Engineer: How does a small protein grip a surface that mixes greasy side chains, positive and negative charges, and a strand edge with exposed backbone? That is the problem at this site on an RsmD family RNA methyltransferase from Mageeibacillus indolicus.

The target is: MPRVISGMARSIQLVCPKGRTTRPSADKTKEGIFNVLQARLSFAGLHVLDLFAGSGQLAIEALSRGAARATLVDRSNEARQAQIINLQKTHLTELADIYTTSVAGFLNQAAVRSEKFDLILMDPPYADLATFWQKNAAVLSSILSPGGILAVEGGKETELDKVVTDLQLFKHCHYGSAMVVFYMKNIIST

The starting binder, a 63-residue minibinder, is: MTLDEFLQELYEEHYEKVPLGAADADGDPDATVDRPKLDVPAEYADNPAAYYREREREFLEEQ

Structure prediction before any mutation:
Amino acid sequence: MPRVISGMARSIQLVCPKGRTTRPSADKTKEGIFNVLQARLSFAGLHVLDLFAGSGQLAIEALSRGAARATLVDRSNEARQAQIINLQKTHLTELADIYTTSVAGFLNQAAVRSEKFDLILMDPPYADLATFWQKNAAVLSSILSPGGILAVEGGKETELDKVVTDLQLFKHCHYGSAMVVFYMKNIIST
Amino acid sequence: MTLDEFLQELYEEHYEKVPLGAADADGDPDATVDRPKLDVPAEYADNPAAYYREREREFLEEQ
């Protein structure tokens, strides 16, 4: 069972979408992601995008640590049902937007609307990551705020570009069979 | 009923599942976003989260 690690909702157990199993290293991977993020940013005031959100655990962790808003995107109704319960259990419902739609469709519309997010977290099915990245990395860059961070979880053998448009890879971490790659969007100084 | 079932019913009492417009849906007729109905009692208007916390607390005390 995933659990909120830190912040105002710490220790609250979260439910998983029906028909999905939690990876054994999921809590360790989440702890690792947020250790990297905590060293580089303050959560206060941030708008978080959680792609392939599942239970919403990554968005909820960011909200628990002080993020101002989160947008959760997952195609499945089972994910929506888990997100509802988890946001209610953590008392974070009013800070979250739940989209039940394809990630690619959401990204295209966010780009058309010139939406910006300060932190993007994504945990796609590992088998899909390479194809998804090839098609969408430029759009992800376009909707990330200057100085914002993108964290991508994949399988251990996943290789992603070191630079994509304005995204610069600055760290990668291994958690058993999981790998998380971190990008920062270049700050366009004036 | 379980706590999880109660919380889902409470949410659906106060939030609605809204279809995305055709352009926003990118051709997917089932795409939705959840929106609040803004129907919490007036004493909770400035802090709707307190309303939901109180409903949860009452449910747990009645178990």

Analyst: All structures and binding effects here come from prediction, not laboratory measurement. The binder's first helix lies against the target helix bearing Ile84, Ile85 and Gln88, and its second strand pairs with the target's at Ile98 and Thr100. A binder loop reaches target Gln109 and Arg113, while the second helix meets target His91. Each trial is compared with the reference, the best design so far.

Engineer: How would binding shift if the binder took on Tyr15Lys?

Analyst: It would probably weaken sharply. Tyr15, in the binder's first strand, rests against target Thr93, and with lysine the complex is no longer reliably predicted. A flexible, charged chain seems a poor substitute for the ring's broad surface. The starting design remains the reference.

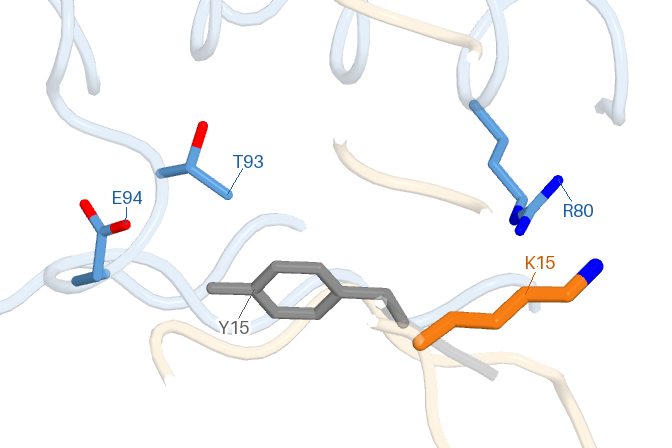
Tyr15Lys laid onto the earlier design's pose, with the old side chain gray, the new one orange, and target Arg80, Thr93 and Glu94 blue. Dashes in these pictures mark polar contacts in a single prediction; only those that persist from model to model count as bonds in the text.

Engineer: Up, down or flat: how does Leu7Val with Tyr52Ile affect binding?

Analyst: Far down, in the prediction. In the reference, first-helix Leu7 lies against target Gln88 and Lys89, with a backbone hydrogen bond to Gln88, and second-helix Tyr52 touches target Glu94. The variant has no dependable placement. Both replacements are smaller and beta-branched, which may cost reach and helix stability, but their effects cannot be separated. Neither is kept.

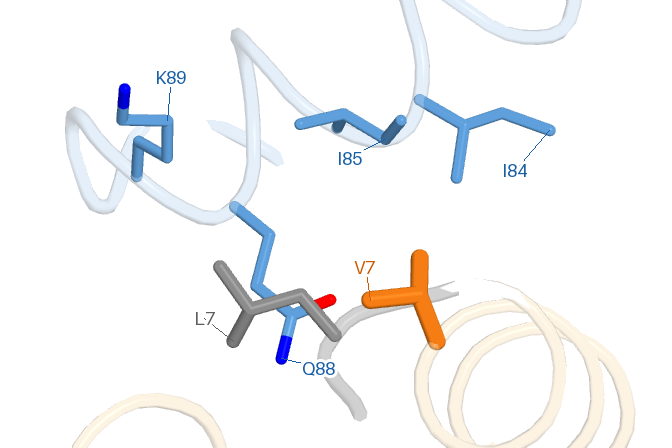
Leu7Val beside target Ile84, Ile85, Gln88 and Lys89.

Engineer: Should I expect Asp26Asn to leave binding intact, or change it?

Analyst: Expect a change for the worse. This loop position touches target Gly105 with either side chain. Farther away, binder Leu7 loses its hold on target Gln88 and binder Tyr11 leaves target Thr93, while new contacts form, including a hydrogen bond from binder His14 to Gln88. Removing the charge may unsettle the overall fit, though the local contact does not show how. Asp26 stays.

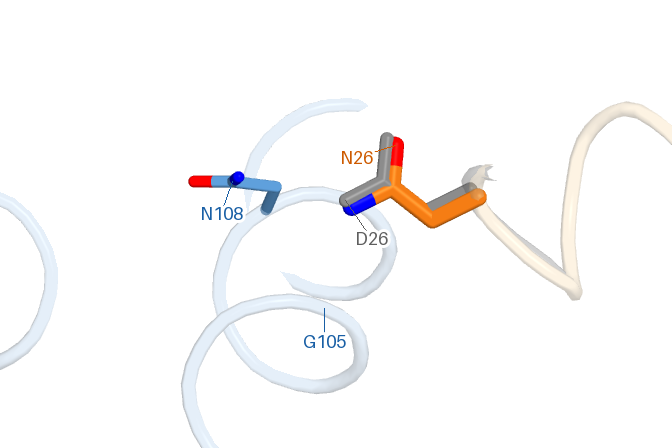
Asp26Asn near target Gly105 and Asn108.

Engineer: Is Glu54Tyr with Glu58Gln neutral as far as binding goes?

Analyst: No, it is predicted to be beneficial. Both positions are in the second helix, and neither engages the target consistently before or after. Elsewhere, binder Tyr15 gains hydrogen bonding to the backbone of target Thr93 and Ala96, and binder Pro36 meets target Glu94. Shedding negative charge may help this acidic binder settle, but neither mutation can be credited alone. Both enter the reference.

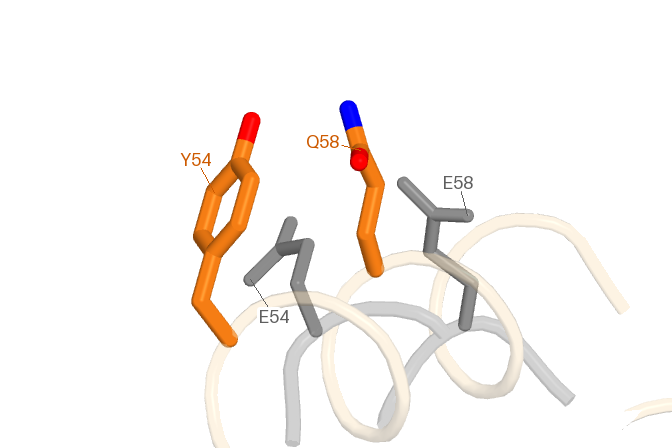
Glu54Tyr and Glu58Gln, with no target residue close enough to draw.

Engineer: Does Lys17Pro make the binder stick better?

Analyst: Yes, it improves predicted binding. Lys17, in the first strand, puts a positive charge against target Arg80. Proline only grazes that arginine and plausibly relieves the repulsion. The contacts just gained by Tyr15 and Pro36 disappear, while binder Asp4 and Leu7 engage target Lys89, Asp4 through a salt bridge, and Asp4 also meets target Ile85. Pro17 is carried forward.

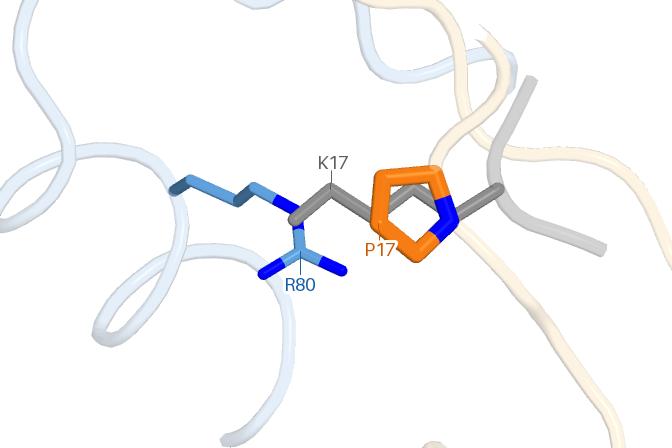
Lys17Pro beside target Arg80.

Engineer: What would happen to binding with Ala25Ile?

Analyst: It would probably not shift. Ala25, in the loop, has no lasting contact with the target. Isoleucine reaches target Gly105 and Gln109, and binder Asp26 gains a hydrogen bond to target Ser102. There is room for the bulk, but extra contact need not bring a benefit. The reference keeps alanine.

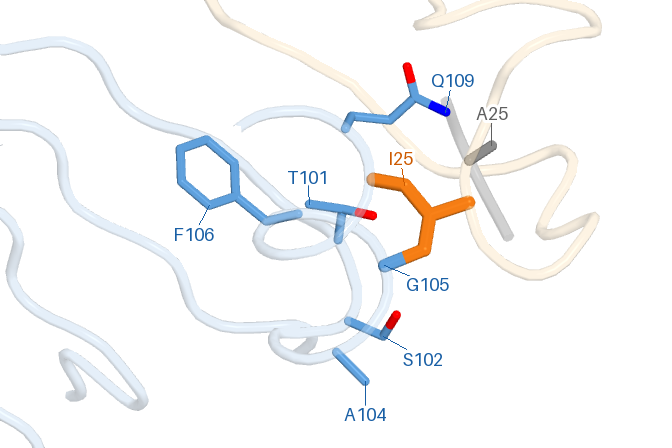
Ala25Ile near target Thr101, Ser102, Ala104, Gly105, Phe106 and Gln109.

Engineer: Is binding up, down or flat with Asp24Glu?

Analyst: Down, as modelled. Asp24, in the same loop, touches target Gln109 and forms a salt bridge with target Arg113. Glutamate preserves both and also lies along Arg113, so the contacts do not explain the loss. Its longer, more flexible chain may be costlier to hold still. Asp24 is retained.

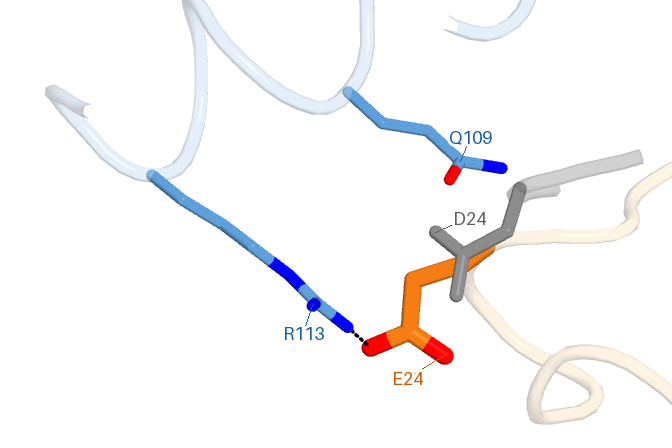
Asp24Glu with target Gln109 and Arg113.

Engineer: Would Asp24Ala together with Glu56Ala leave binding intact?

Analyst: The prediction is a large change for the worse. Alanine can supply neither Asp24's salt bridge to target Arg113 nor the hydrogen bond from second-helix Glu56 to target His91, and the binder's position becomes uncertain. Polar links at widely separated parts of the interface go together, so either loss or both could be responsible. The reference is unchanged.

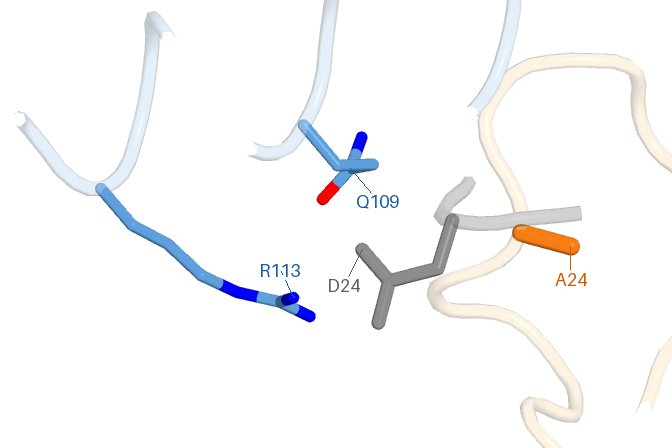
Asp24Ala with target Gln109 and Arg113.

Engineer: Is Asp39Pro a neutral change?

Analyst: No, it is predicted to be strongly beneficial. Position 39 lies in a loop after the second strand, and neither residue makes sustained contact with the target. The only contact change is that binder Tyr52 leaves target Glu94, which does not explain the gain. Proline restricts backbone rotation and may hold the loop in a suitable shape, though losing a negative charge could also matter. This becomes the reference.

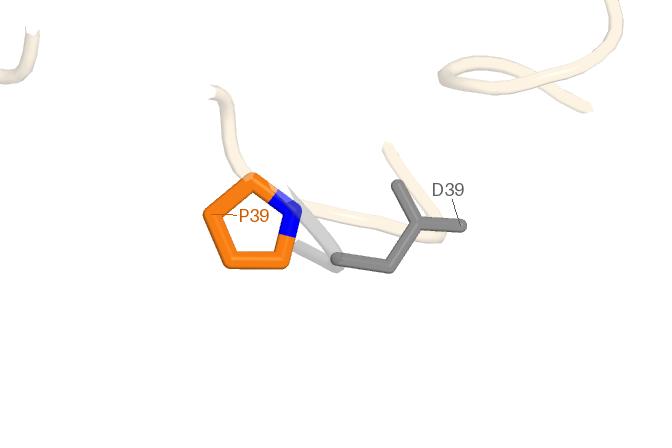
Asp39Pro, with no target residue within drawing range.

Engineer: Does the binder hold on better with Ala31Leu?

Analyst: No, predicted binding gets worse. Ala31 sits just before the second strand, against target Thr101. Leucine keeps that contact, but binder Asp26 comes away from target Gly105. The larger side chain may nudge the loop off the surface, so Ala31 stays.

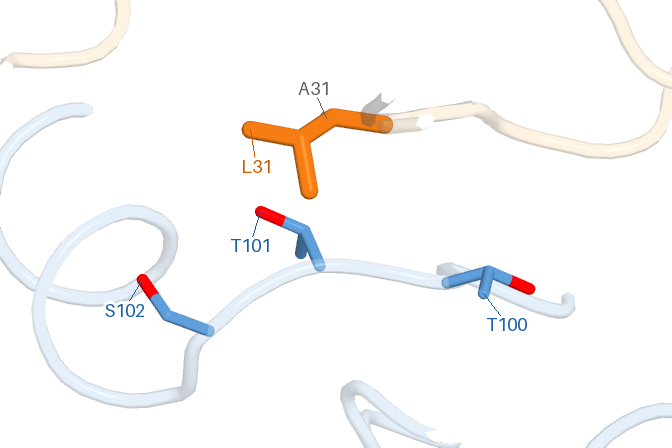
Ala31Leu near target Thr100, Thr101 and Ser102.

Engineer: How would binding respond to Asp34Leu?

Analyst: It would likely weaken a great deal. Asp34, in the second strand, forms a salt bridge with target Arg80, rests against target Ile98 and hydrogen bonds with it backbone to backbone. With leucine, no trustworthy complex emerges. Leucine could in principle keep the backbone bond, so I suspect the missing charge partner for Arg80, or the added bulk. The mutation is dropped.

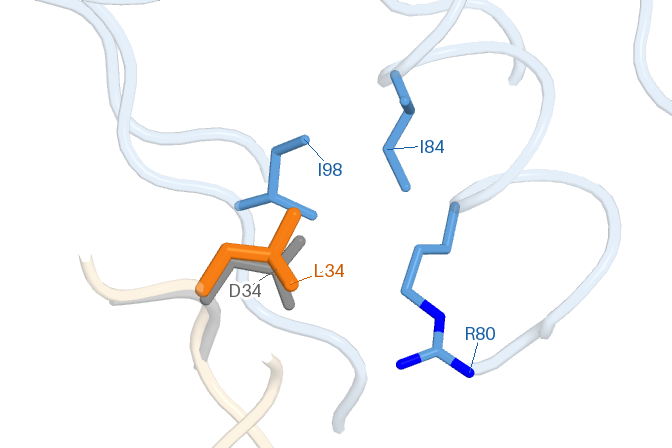
Asp34Leu among target Arg80, Ile84 and Ile98.

Engineer: Up, down or flat for Gln8Asp?

Analyst: Steeply down, by the prediction. Gln8, in the first helix, only brushes target Gln81, Ile84 and Ile85, yet aspartate leaves the binding arrangement unresolved. A charge beside isoleucines may be hard to keep hydrated, and aspartate is also a poorer helix former. Even a light contact can be selective, and Gln8 remains.

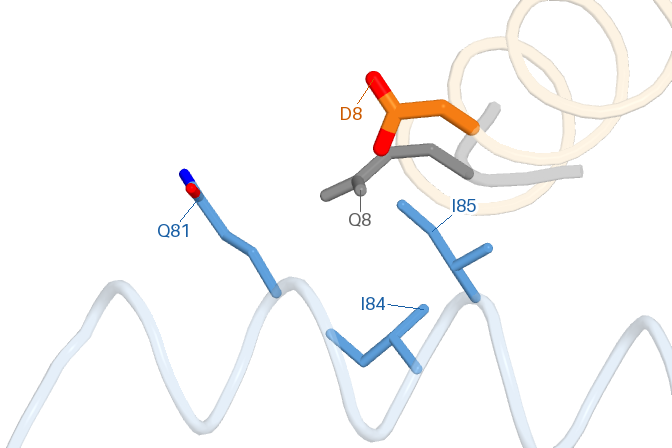
Gln8Asp beside target Gln81, Ile84 and Ile85.

Engineer: Should I expect Arg35Phe to preserve binding or alter it?

Analyst: Expect it to be much worse. Arg35, in the second strand, forms a salt bridge with target Asp97, and the phenylalanine variant cannot be placed with confidence. A nonpolar ring has no charge to offer that carboxylate, which probably removes support for the strand pairing. The reference keeps Arg35.

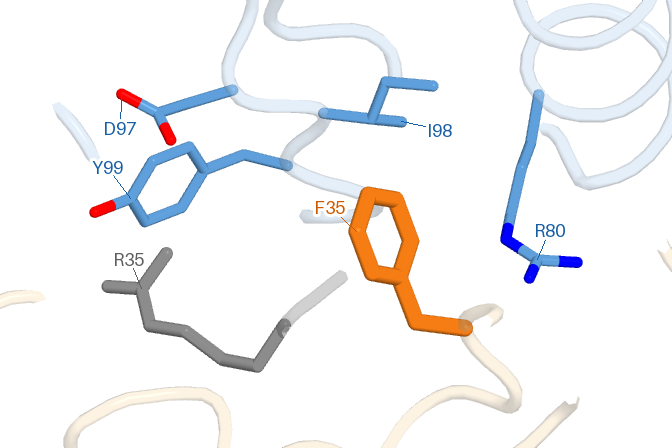
Arg35Phe laid onto the earlier design's pose, with target Arg80, Asp97, Ile98 and Tyr99.

Engineer: Is Met1Gln with Asp4Ala neutral for binding?

Analyst: Yes, about neutral in the prediction. Position 1, at the chain's tip, has no persistent target contact with either residue. In the first helix, Ala4 still touches target Ile85 but gives up Asp4's salt bridge to target Lys89. That bridge appears dispensable, perhaps because water competes for it, although the paired mutation could mask a cost. Neither is adopted.

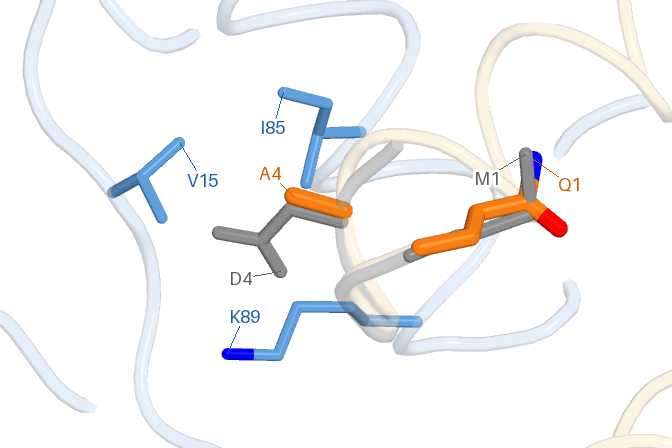
Asp4Ala and Met1Gln, with target Val15, Ile85 and Lys89.

Engineer: Does Asp34Tyr help the binder stick?

Analyst: No, it makes predicted binding far worse. As with leucine, the modelled complex loses its definition, leaving no reliable counterpart to Asp34's contacts with target Arg80 and Ile98. Tyrosine can hydrogen bond and stack against arginine, but both replacements are larger and uncharged, suggesting that this spot favors a compact acid. Asp34 stays.

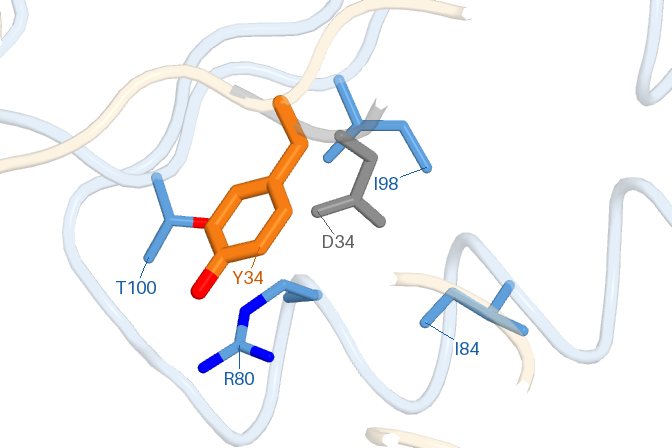
Asp34Tyr among target Arg80, Ile84, Ile98 and Thr100.

Engineer: How would binding shift with Ala23Gln?

Analyst: It would probably stay where it is. This loop residue hydrogen bonds to target Gln109 through its backbone, and glutamine does the same, which likely explains the tolerance. The reference keeps Ala23.

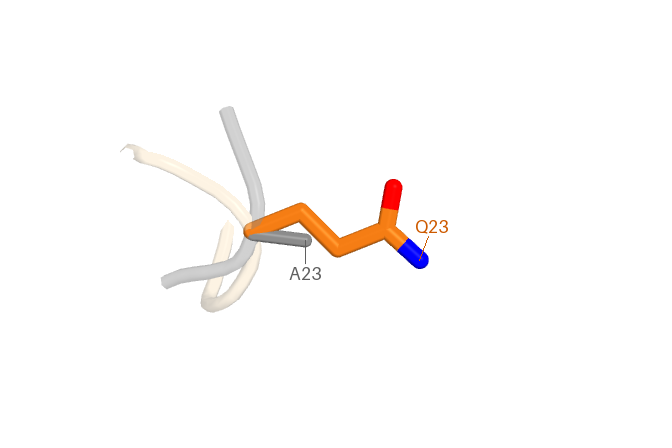
Ala23Gln, with no target residue near enough to be drawn.

Engineer: Which design comes out best overall?

Analyst: The one carrying Lys17Pro, Asp39Pro, Glu54Tyr and Glu58Gln. Its interface is confidently modelled, and it is predicted to bind far better than the starting design.

Its sequence is: MTLDEFLQELYEEHYEPVPLGAADADGDPDATVDRPKLPVPAEYADNPAAYYRYRERQFLEEQ

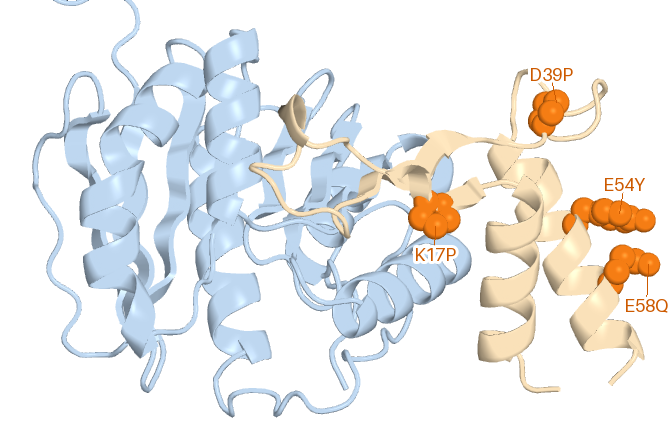
The final complex, with the target pale blue, the binder pale orange, and side chains that differ from the start as orange spheres.

Engineer: So what does this target want from a binder?

Analyst: The predictions favor a strand whose Thr32 and Asp34 pair with the target's backbone, supported by complementary charges: Asp34 facing target Arg80, and Arg35 facing target Asp97. They favor an aromatic ring at binder position 15 against target Thr93, and an uncharged residue such as proline at 17. Binder Leu7 and Tyr11 cover the target helix around Gln88, and Arg53 and Glu56 hydrogen bond to target His91, though none of those is tested alone.

In the binder's loop, the preference is for aspartate at 24 and 26 and a small side chain at 31, while 23 and 25 tolerate larger residues. Away from the interface, the predictions favor proline at 39 and the Tyr54 and Gln58 pair, all replacing acids. They argue against a positive charge beside target Arg80, aspartate next to target Ile84 and Ile85, and bulky uncharged replacements for the strand's salt bridges.